The nanobody in this study covered a largely nonpolar surface on an excisionase family DNA-binding protein from Corynebacterium. Two helical stretches of the target supplied leucine, methionine and tryptophan side chains, bordered by acidic residues, and a proline-containing loop extended the surface toward the C-terminus.

Target: MSKEHRRQERPQRLITQGDAADMLGVSVDTIRRRIADGSIRGFRVGRAVRVCEADAWRLARPIPVTD

Starting nanobody: DVQLVESGGGLVQAGGSLRLSCAASGFTFSDYLMYWGRQAPGKGREWVSGISQSGRSTAYASSVKGRFTISRDNAKNTLYLQMNNLKPEDTALYYCVKLKSRFVPPGGVTEDDLYWGQGTQVTVSS

Structure prediction before any mutation:
């Protein structure tokens, strides 16, 4: 069974490494390490590497206690 | 002292809309991630939406994406949740939620890291 392509696979939103650092309360170097180790996805936009906003929020959102 | 006071809940028919507000005091509002959470009858508390310190970045639980919009007004120390196309399963006590620290804990955000308001009841009739 094949899939057509990636379904509707535009990256949802990208934020700067600085914005991700500010959100999570870490340094930009830490963000770069999280990109390198795959904890958050980085995407090249011109000369810069932007951060998948959804991945940053996956780290920042509350973990469910129940359910 | 930290205070989070929610308002705007009520009874609404399915398909309707409500706008929740949360008046915040006792801390520098613009320095903190803020969230909306909810607790439906017979269920645990769940995260609904989050918003970054500046308001530029937002996120939503999949069950509400496209119907709910979180926003904040840092000049008024107020957090908002616009709820559209409400469904009976949205019935819950809705809470304004503050991360206790300015920083996301290294192990992730758990209940112990959060300050919850008293909640405002939203009831959606079919």
């Amino acid at each position: 069974m094949s899939k057509e392509h990636r379904r509707q696979e535009r990256p949802q939103r990208l934020i700067t490494q600085g914005d991700a650092a500010d959100m999570l309360g870490v340094s930009v170097d830490t963000i770069r390490r999280r990109i390198a180790d795959g904890s958050i996805r980085g995407f090249r936009v011109g000369r810069a590497v932007r951060v998948c906003e959804a991945d940053a929020w996956r780290l920042a959102r509350p973990i469910p206690v129940t359910d | 002292d930290v205070q989070l006071v929610e308002s705007g809940g009520g009874l609404v028919q399915a398909g309707g809309s409500l706008r929740l507000s949360c008046a915040a005091s006792g801390f520098t509002f613009s320095d903190y991630l803020m969230y909306w959470g909810r607790q439906a009858p017979g269920k645990g508390r769940e995260w609904v939406s989050g918003i970054s310190q500046s308001g530029r970045s937002t996120a939503y639980a999949s069950s509400v994406k496209g119907r709910f919009t979180i926003s904040r007004d840092n000049a008024k120390n107020t957090l908002y949740l616009q709820m559209n196309n409400l469904k009976p399963e949205d019935t819950a006590l809705y809470y304004c939620v503050k991360l206790k620290s300015r920083f996301v804990p290294p192990g992730g955000v758990t209940e112990d890291d959060l300050y919850w308001g008293q909640g405002t009841q939203v009831t959606v009739s079919s």

On the target, D19, D22, M23 and L24 lay in one helical stretch, followed by G25 in a loop. E53, W57, L59 and A60 lay in the other, followed by the loop from R61 to V65. Numbering runs sequentially along each chain and follows no antibody scheme.

All structures and outcomes here came from prediction, and no affinity was measured. Each mutant was built on the incumbent, the best design up to that point, and compared with it. Substitutions are always in the binder.

## Mutant 1: E111F

The binder's E111, in CDR3, rested against target V65. Replacing it with phenylalanine was expected to help binding, and the mutant became the incumbent.

F111 lay along target P62, I63 and P64 and formed a backbone hydrogen bond with I63. Elsewhere, binder D112 took up the contact with V65, and binder V104 reached target L59. An aromatic ring probably suited this nonpolar, proline-rich stretch better than a carboxylate, which is costly to remove from water.

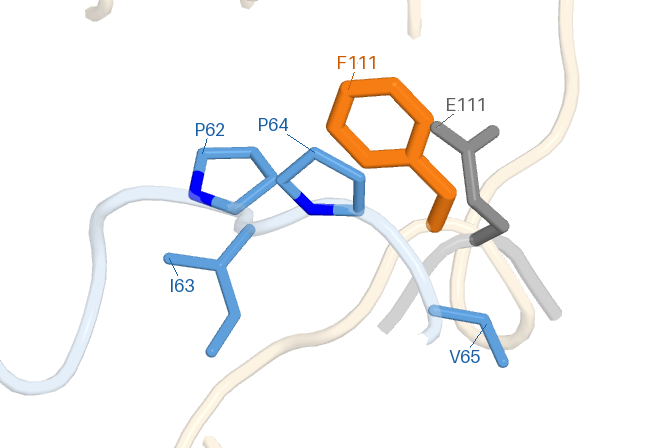
E111F beside target P62, I63, P64 and V65, with the old side chain in gray, the new one in orange and target residues in blue. Only one of the repeated predictions is pictured each time, with dashes for its possible hydrogen bonds; the text counts only contacts that most of the models share.

## Mutant 2: S57F and F111W

In CDR2, S57 hydrogen-bonded to target E53 and W57, while F111 covered target P62 to P64. Enlarging both was expected to hurt, so the incumbent stayed.

W111 reproduced the phenylalanine's contacts. F57 touched target I15, D19, M23 and E53 without the serine's hydrogen bonds, and binder Q53 lost its bond to the backbone of target M23. Those losses made position 57 the likelier cause, although the pairing left this uncertain.

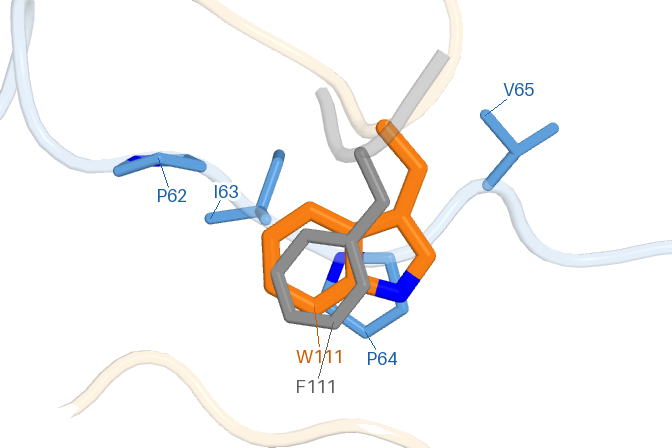
F111W beside target P62, I63, P64 and V65.

## Mutant 3: V109M

V109, in CDR3, sat against target A60 and P62, its backbone hydrogen-bonded to those of target L59 and I63. Methionine here was expected to hurt badly and was not kept.

M109 added contact with target R61, but the backbone bond to L59 disappeared, as did binder V104's contact with that residue. The longer side chain may have pushed CDR3 away from the helix.

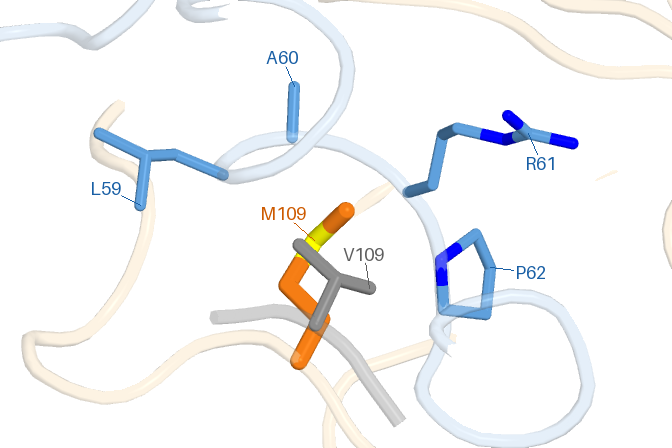
V109M among target L59, A60, R61 and P62.

## Mutant 4: D112Y

D112, in CDR3, touched target V65. Its substitution by tyrosine was expected to hurt severely, and the incumbent stood.

The mutant could not be placed reliably on the target, so no new contacts could be read. The aspartate may have supported the shape of CDR3, or the ring may have lacked room, but the original contact alone did not explain so large an effect.

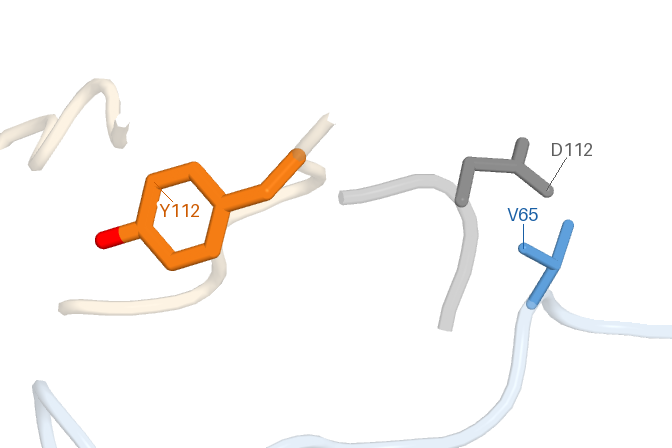
D112Y near target V65, with the mutant laid onto the earlier design's pose.

## Mutant 5: S57V

This mutant exchanged only S57, the hydrogen-bonding partner of target E53 and W57, for valine. The expected effect was to hurt binding, and serine was retained.

V57 contacted target D19, M23, E53 and W57, and binder S52 settled against M23. However, valine has no hydroxyl to make the serine's bonds, and binder Q53 again lost its hold on the M23 backbone. Extra nonpolar contact apparently could not repay the lost polar interactions.

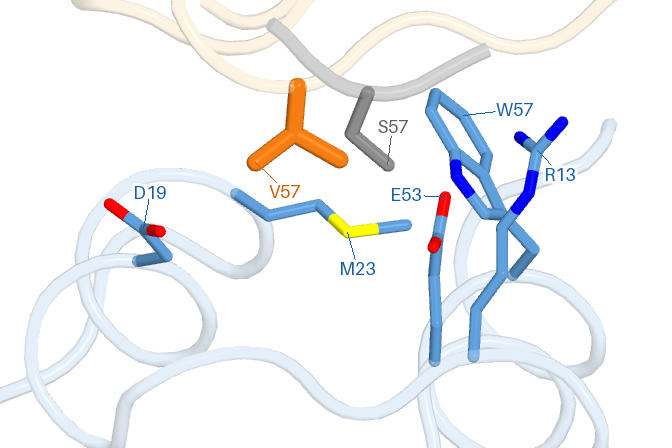
S57V among target R13, D19, M23, E53 and W57.

## Mutant 6: Y35L and S57N

Y35, in CDR1, hydrogen-bonded to the backbone of target A60 and leaned on P62. It became leucine, while S57, bonded to target E53 and W57, became asparagine. Together they were expected to hurt greatly, and neither was kept.

L35 retained only the P62 contact. N57 touched target M23 and bonded to D22, as did binder S52 and S54, while binder Q53 lost its bonds to the D22 and M23 backbone. CDR2 seemed to have shifted to a less favorable arrangement, though the harm could not be divided between the substitutions.

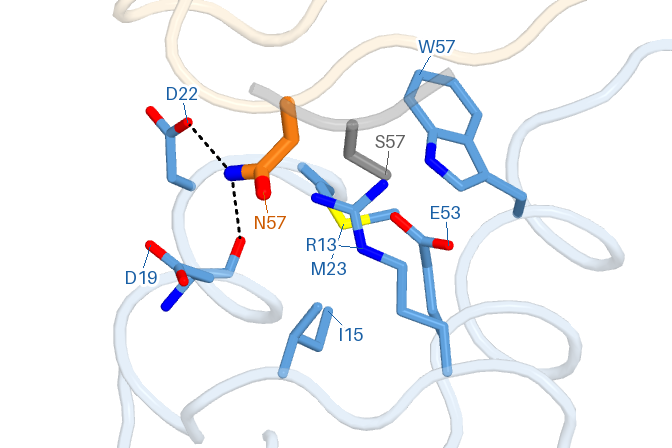
S57N with target D19, D22, M23, E53 and W57 among the surrounding residues.

## Mutant 7: V104G and F111E

V104, in CDR3, nestled against target L24, L59 and A60 and shared a backbone hydrogen bond with L24. It was cut to glycine, and F111, on target P62 to P64, reverted to glutamate. This pair was expected to hurt heavily and was discarded.

No dependable binding geometry emerged. The mutant differed from the starting design only by V104G, which suggested that the valine mattered in its own right. Glycine would both vacate a hydrophobic patch and loosen the loop.

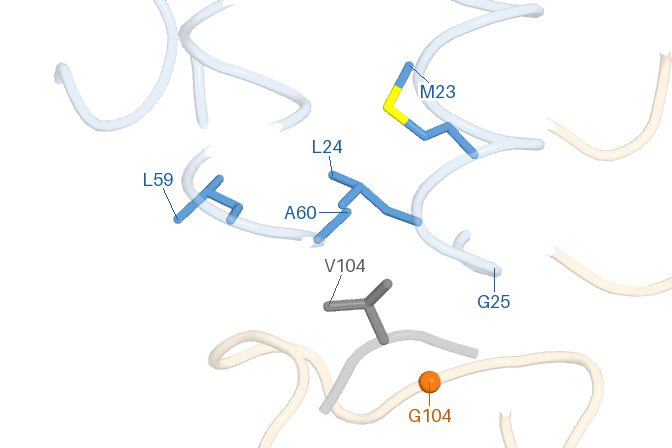
V104G beside target M23, L24, G25, L59 and A60.

## Mutant 8: S52M and A59M

In CDR2, S52 only grazed target M23 and W57, and A59 touched W57. Methionine at both positions was expected to help, and this mutant, which also carried F111, became the incumbent.

M52 lay against target D19 and M23, M59 remained on target W57, and binder L33 also came into contact with that tryptophan. The flexible, nonpolar chains plausibly filled space that the small residues had left open. Their separate contributions were not resolved.

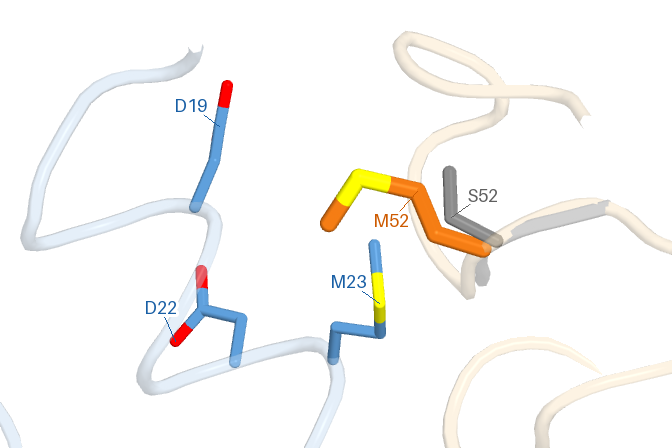
S52M beside target D19, D22 and M23.

## Mutant 9: Y35W and M59Y

Y35, with its bond to target A60 and contact with P62, became tryptophan, and M59, on target W57, became tyrosine. The combination was expected to hurt markedly, leaving the incumbent in place.

W35 touched target W57, R61 and P62 but made no bond to A60. Y59 touched W57 and hydrogen-bonded to R61, and binder W47 gained a bond to the P62 backbone. Meanwhile, binder Q53 lost target M23 and binder V104 lost target L59. The larger rings may have gained on one side of the interface by disturbing the other.

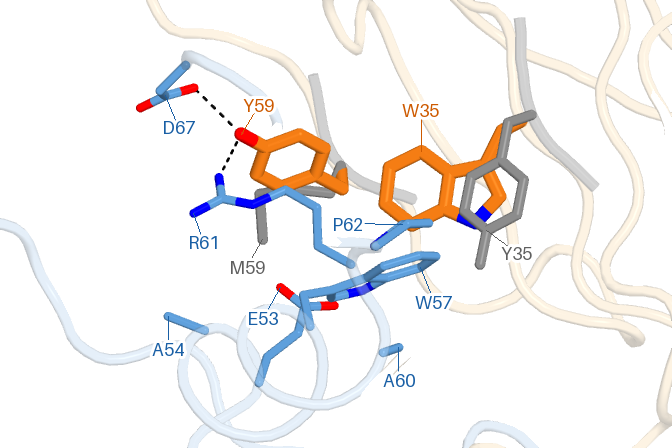
Y35W and M59Y with nearby target residues, including W57, A60, R61 and P62.

## Mutant 10: Y35W

Here tryptophan alone replaced Y35, the partner of target A60 and P62. It too was expected to hurt badly and was set aside.

W35 touched both residues but lacked the hydrogen bond. Despite new contacts from binder M59 to target A54 and binder F111 to target V65, CDR3 suffered: V109 lost its backbone bond to target L59, and F111 lost both P62 and its bond to I63. The tyrosine's hydroxyl and fit therefore seemed important for seating the neighboring loop.

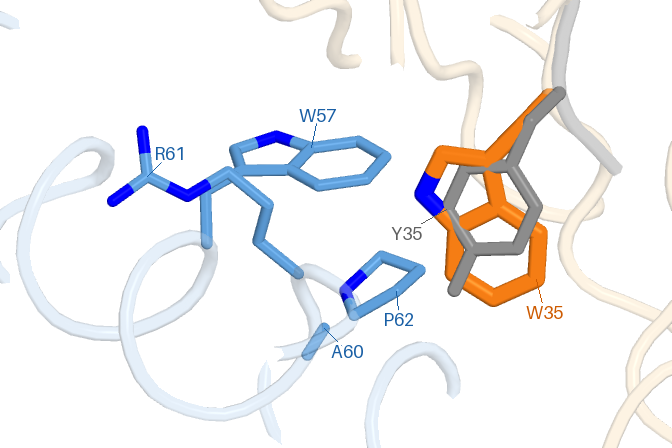
Y35W beside target W57, A60, R61 and P62.

## Mutant 11: G50P

G50, in CDR2, had only marginal contact with target W57. Proline in its place was expected to hurt, and the glycine stayed.

P50 pressed against target W57, as did binder M52 and S57, so the contacts did not explain the decline. Proline restricts the backbone and lacks an amide hydrogen, which may have strained the binder's own structure.

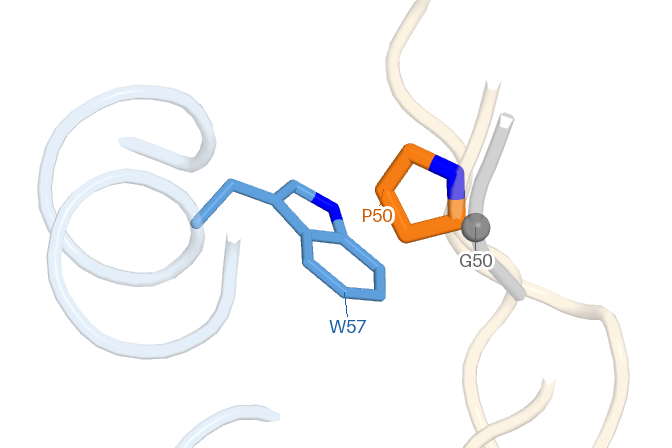
G50P beside target W57.

## Mutant 12: Y35I and G108S

Isoleucine replaced Y35, which held target A60 and P62, and serine replaced G108, a CDR3 residue that brushed target L59. The mutant was expected to hurt binding substantially and was dropped.

Neither new residue engaged the target consistently. Binder V104 and V109 lost their interactions with target L59, and binder Q53 no longer lay against target M23. As in every other replacement of Y35, the A60 hydrogen bond was absent, although G108S may also have contributed.

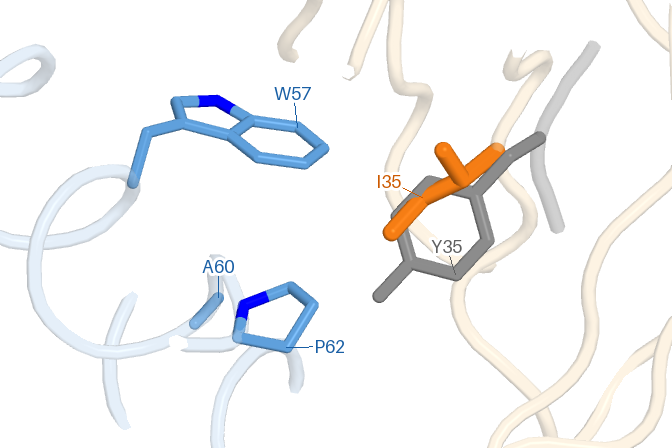
Y35I near target W57, A60 and P62.

## Mutant 13: T58H

T58, in CDR2, lay at the fringe of target E53 and W57. Histidine was expected to make little difference, and the incumbent was retained.

H58 remained just as peripheral, while binder M59 picked up contact with target E53. This side chain probably contributed little to the interface.

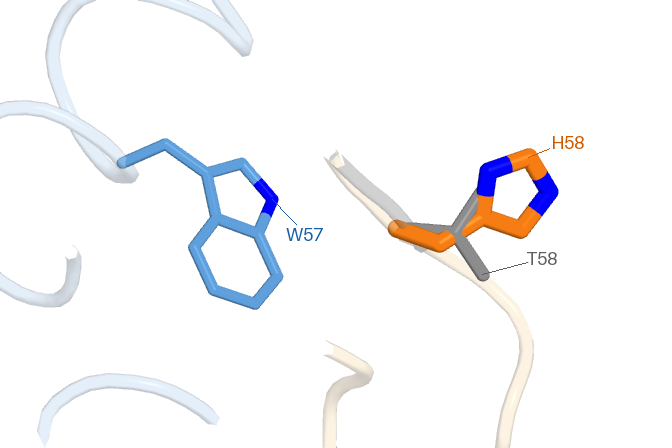
T58H near target W57.

## Mutant 14: V104I and L114Y

Two CDR3 residues grew: V104, on target L24, L59 and A60, and L114, on target P62. A large drop was predicted: the pair was expected to hurt, and neither was adopted.

I104 kept its backbone bond to L24 but lost L59, while Y114 stayed on P62. Binder V109 lost its bond to L59 and its contact with A60, and binder Q53 no longer rested on target M23. New contacts with target W57, R61 and V65 did not compensate. Added bulk at either position may have unseated CDR3.

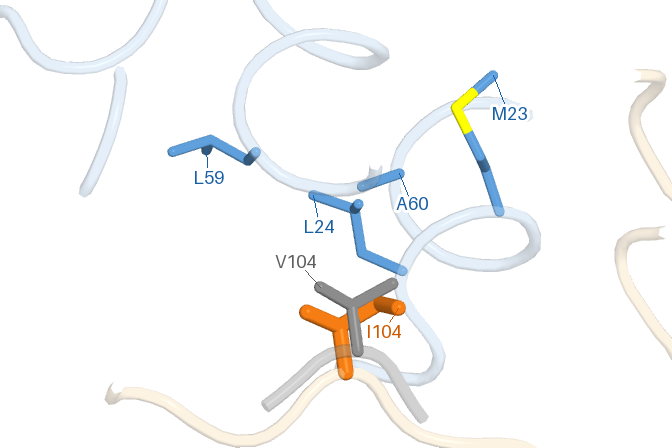
V104I beside target M23, L24, L59 and A60.

## Mutant 15: F103Y and V109A

F103, in CDR3, covered target G25, and V109 met target A60 and P62 while bonding to the backbone of L59 and I63. Tyrosine and alanine, respectively, were expected neither to help nor to hurt, so the incumbent stood.

Y103 stayed on G25. A109 lost the A60 contact but kept P62 and the backbone bonds. Taken with V109M, this suggested that close backbone pairing mattered more at position 109 than side-chain bulk.

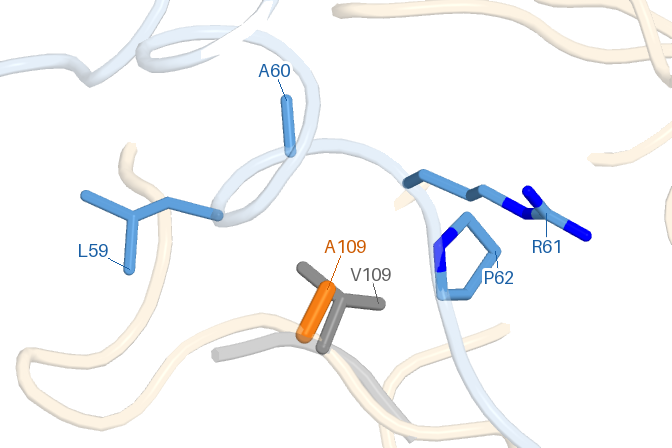
V109A among target L59, A60, R61 and P62.

## Mutant 16: F103I

Isoleucine replaced the ring of F103, which lay on target G25. Predicted binding was essentially unchanged, and the substitution was not carried forward.

I103 only skimmed target L24 and G25, implying that the aromatic contact had added little.

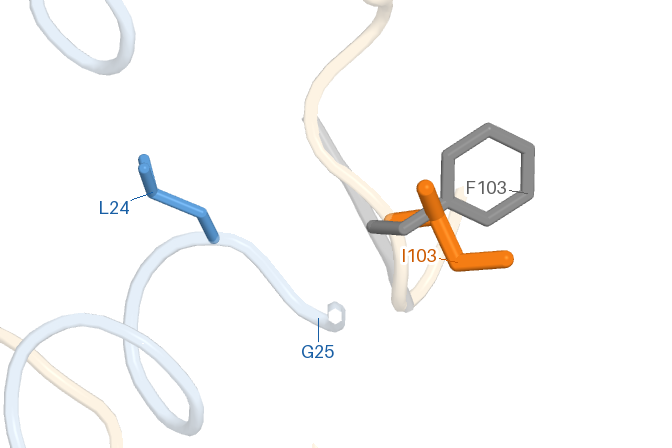
F103I near target L24 and G25.

## Mutant 17: L114V

L114, in contact with target P62, was shortened to valine. No appreciable effect was expected, and the incumbent kept its leucine.

V114 scarcely reached P62. Binder M59 gained contact with target E53, and binder Q53 lost some with target M23. Because binder Y35, W47, V109 and F111 also surrounded the proline, the leucine's share was probably dispensable.

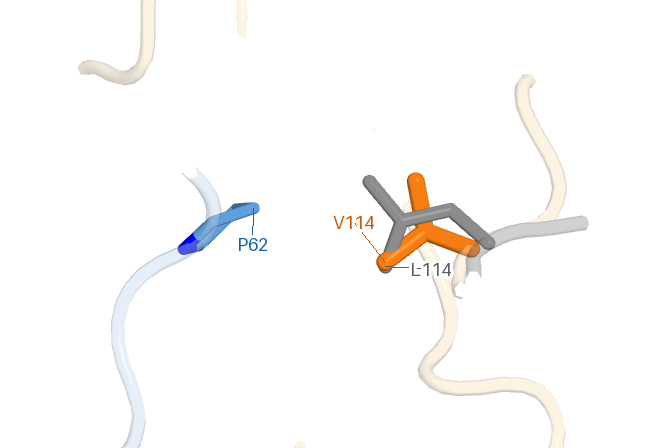
L114V near target P62.

## Mutant 18: Q53R and M59A

Q53, in CDR2, hydrogen-bonded to the backbone of target D22 and M23 and lay against M23. It became arginine, while M59, on target W57, reverted to alanine. These substitutions were expected to hurt and were not kept.

R53 formed a salt bridge with D22 but gave up the backbone bonds, and binder M52 also touched D22. A59 still reached W57. An exposed salt bridge may have been a poor exchange, but the smaller side chain at position 59 could equally have been responsible.

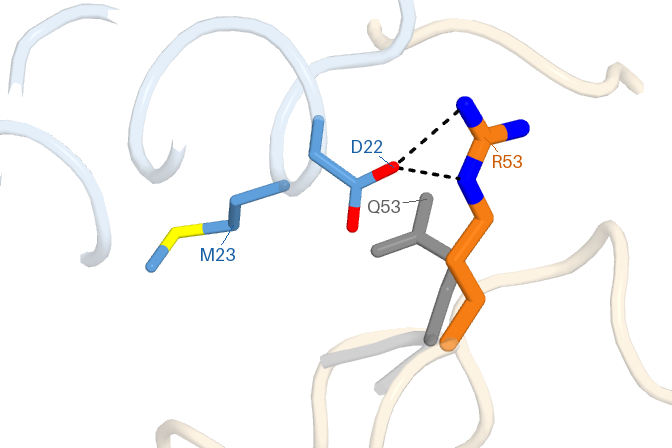
Q53R beside target D22 and M23.

## Mutant 19: G50K and R56Y

Lysine replaced G50, at the edge of target W57, and tyrosine replaced R56, a CDR2 residue that formed a salt bridge with target D19. The result was expected to hurt sharply, and the incumbent remained.

The prediction gave no trustworthy arrangement of the complex. Crowding a long, charged side chain into the glycine's place and removing the salt bridge were both plausible causes.

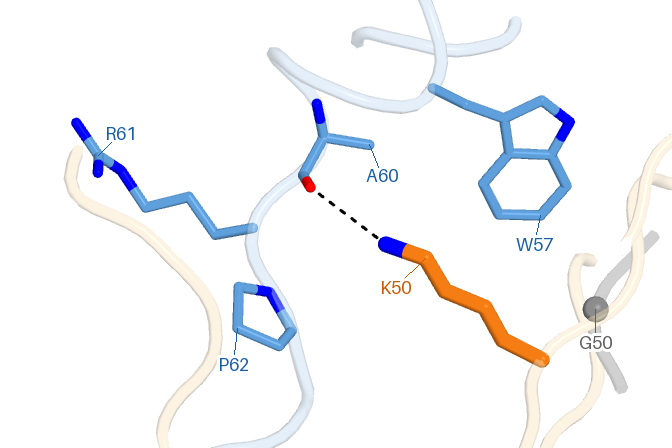
G50K near target W57, A60, R61 and P62.

## The resulting design

The best design overall was mutant 8, carrying E111F, S52M and A59M. It was predicted to bind far better than the starting nanobody, and its interface was modelled with confidence.

Final nanobody: DVQLVESGGGLVQAGGSLRLSCAASGFTFSDYLMYWGRQAPGKGREWVSGIMQSGRSTMYASSVKGRFTISRDNAKNTLYLQMNNLKPEDTALYYCVKLKSRFVPPGGVTFDDLYWGQGTQVTVSS

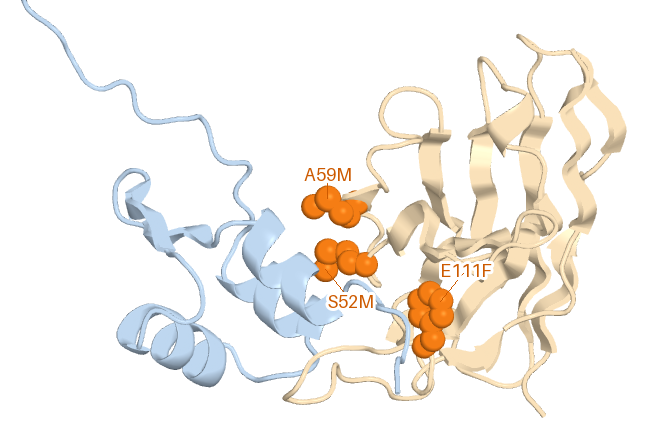
The whole final complex, with the target in pale blue, the binder in pale orange and the side chains that differ from the start as orange spheres.

## What the target wanted from a binder

The predictions favored nonpolar coverage added around a preserved set of hydrogen bonds. On the binder, that meant an aromatic ring at position 111 along target P62 to P64, and methionines at 52 and 59, introduced together, against target M23 and W57. It also meant compact residues in CDR3: valine at 104 against target L24, L59 and A60, and valine or perhaps alanine at 109, pairing with the backbone of target L59 and I63.

The favored polar anchors were binder Y35, bonded to the backbone of target A60, and binder S57, bonded to target E53 and W57. Binder Q53 and R56, facing target D19 to M23, also seemed worth keeping, though neither was changed alone. Binder positions 58, 103 and 114 tolerated the modest single substitutions tried.

The predictions argued against replacing binder Y35, S57 or G50, removing the side chain at 104, lengthening the one at 109, or putting tyrosine in place of D112. New contacts were generally a poor trade when they cost an existing hydrogen bond or drew CDR3 away from target L59.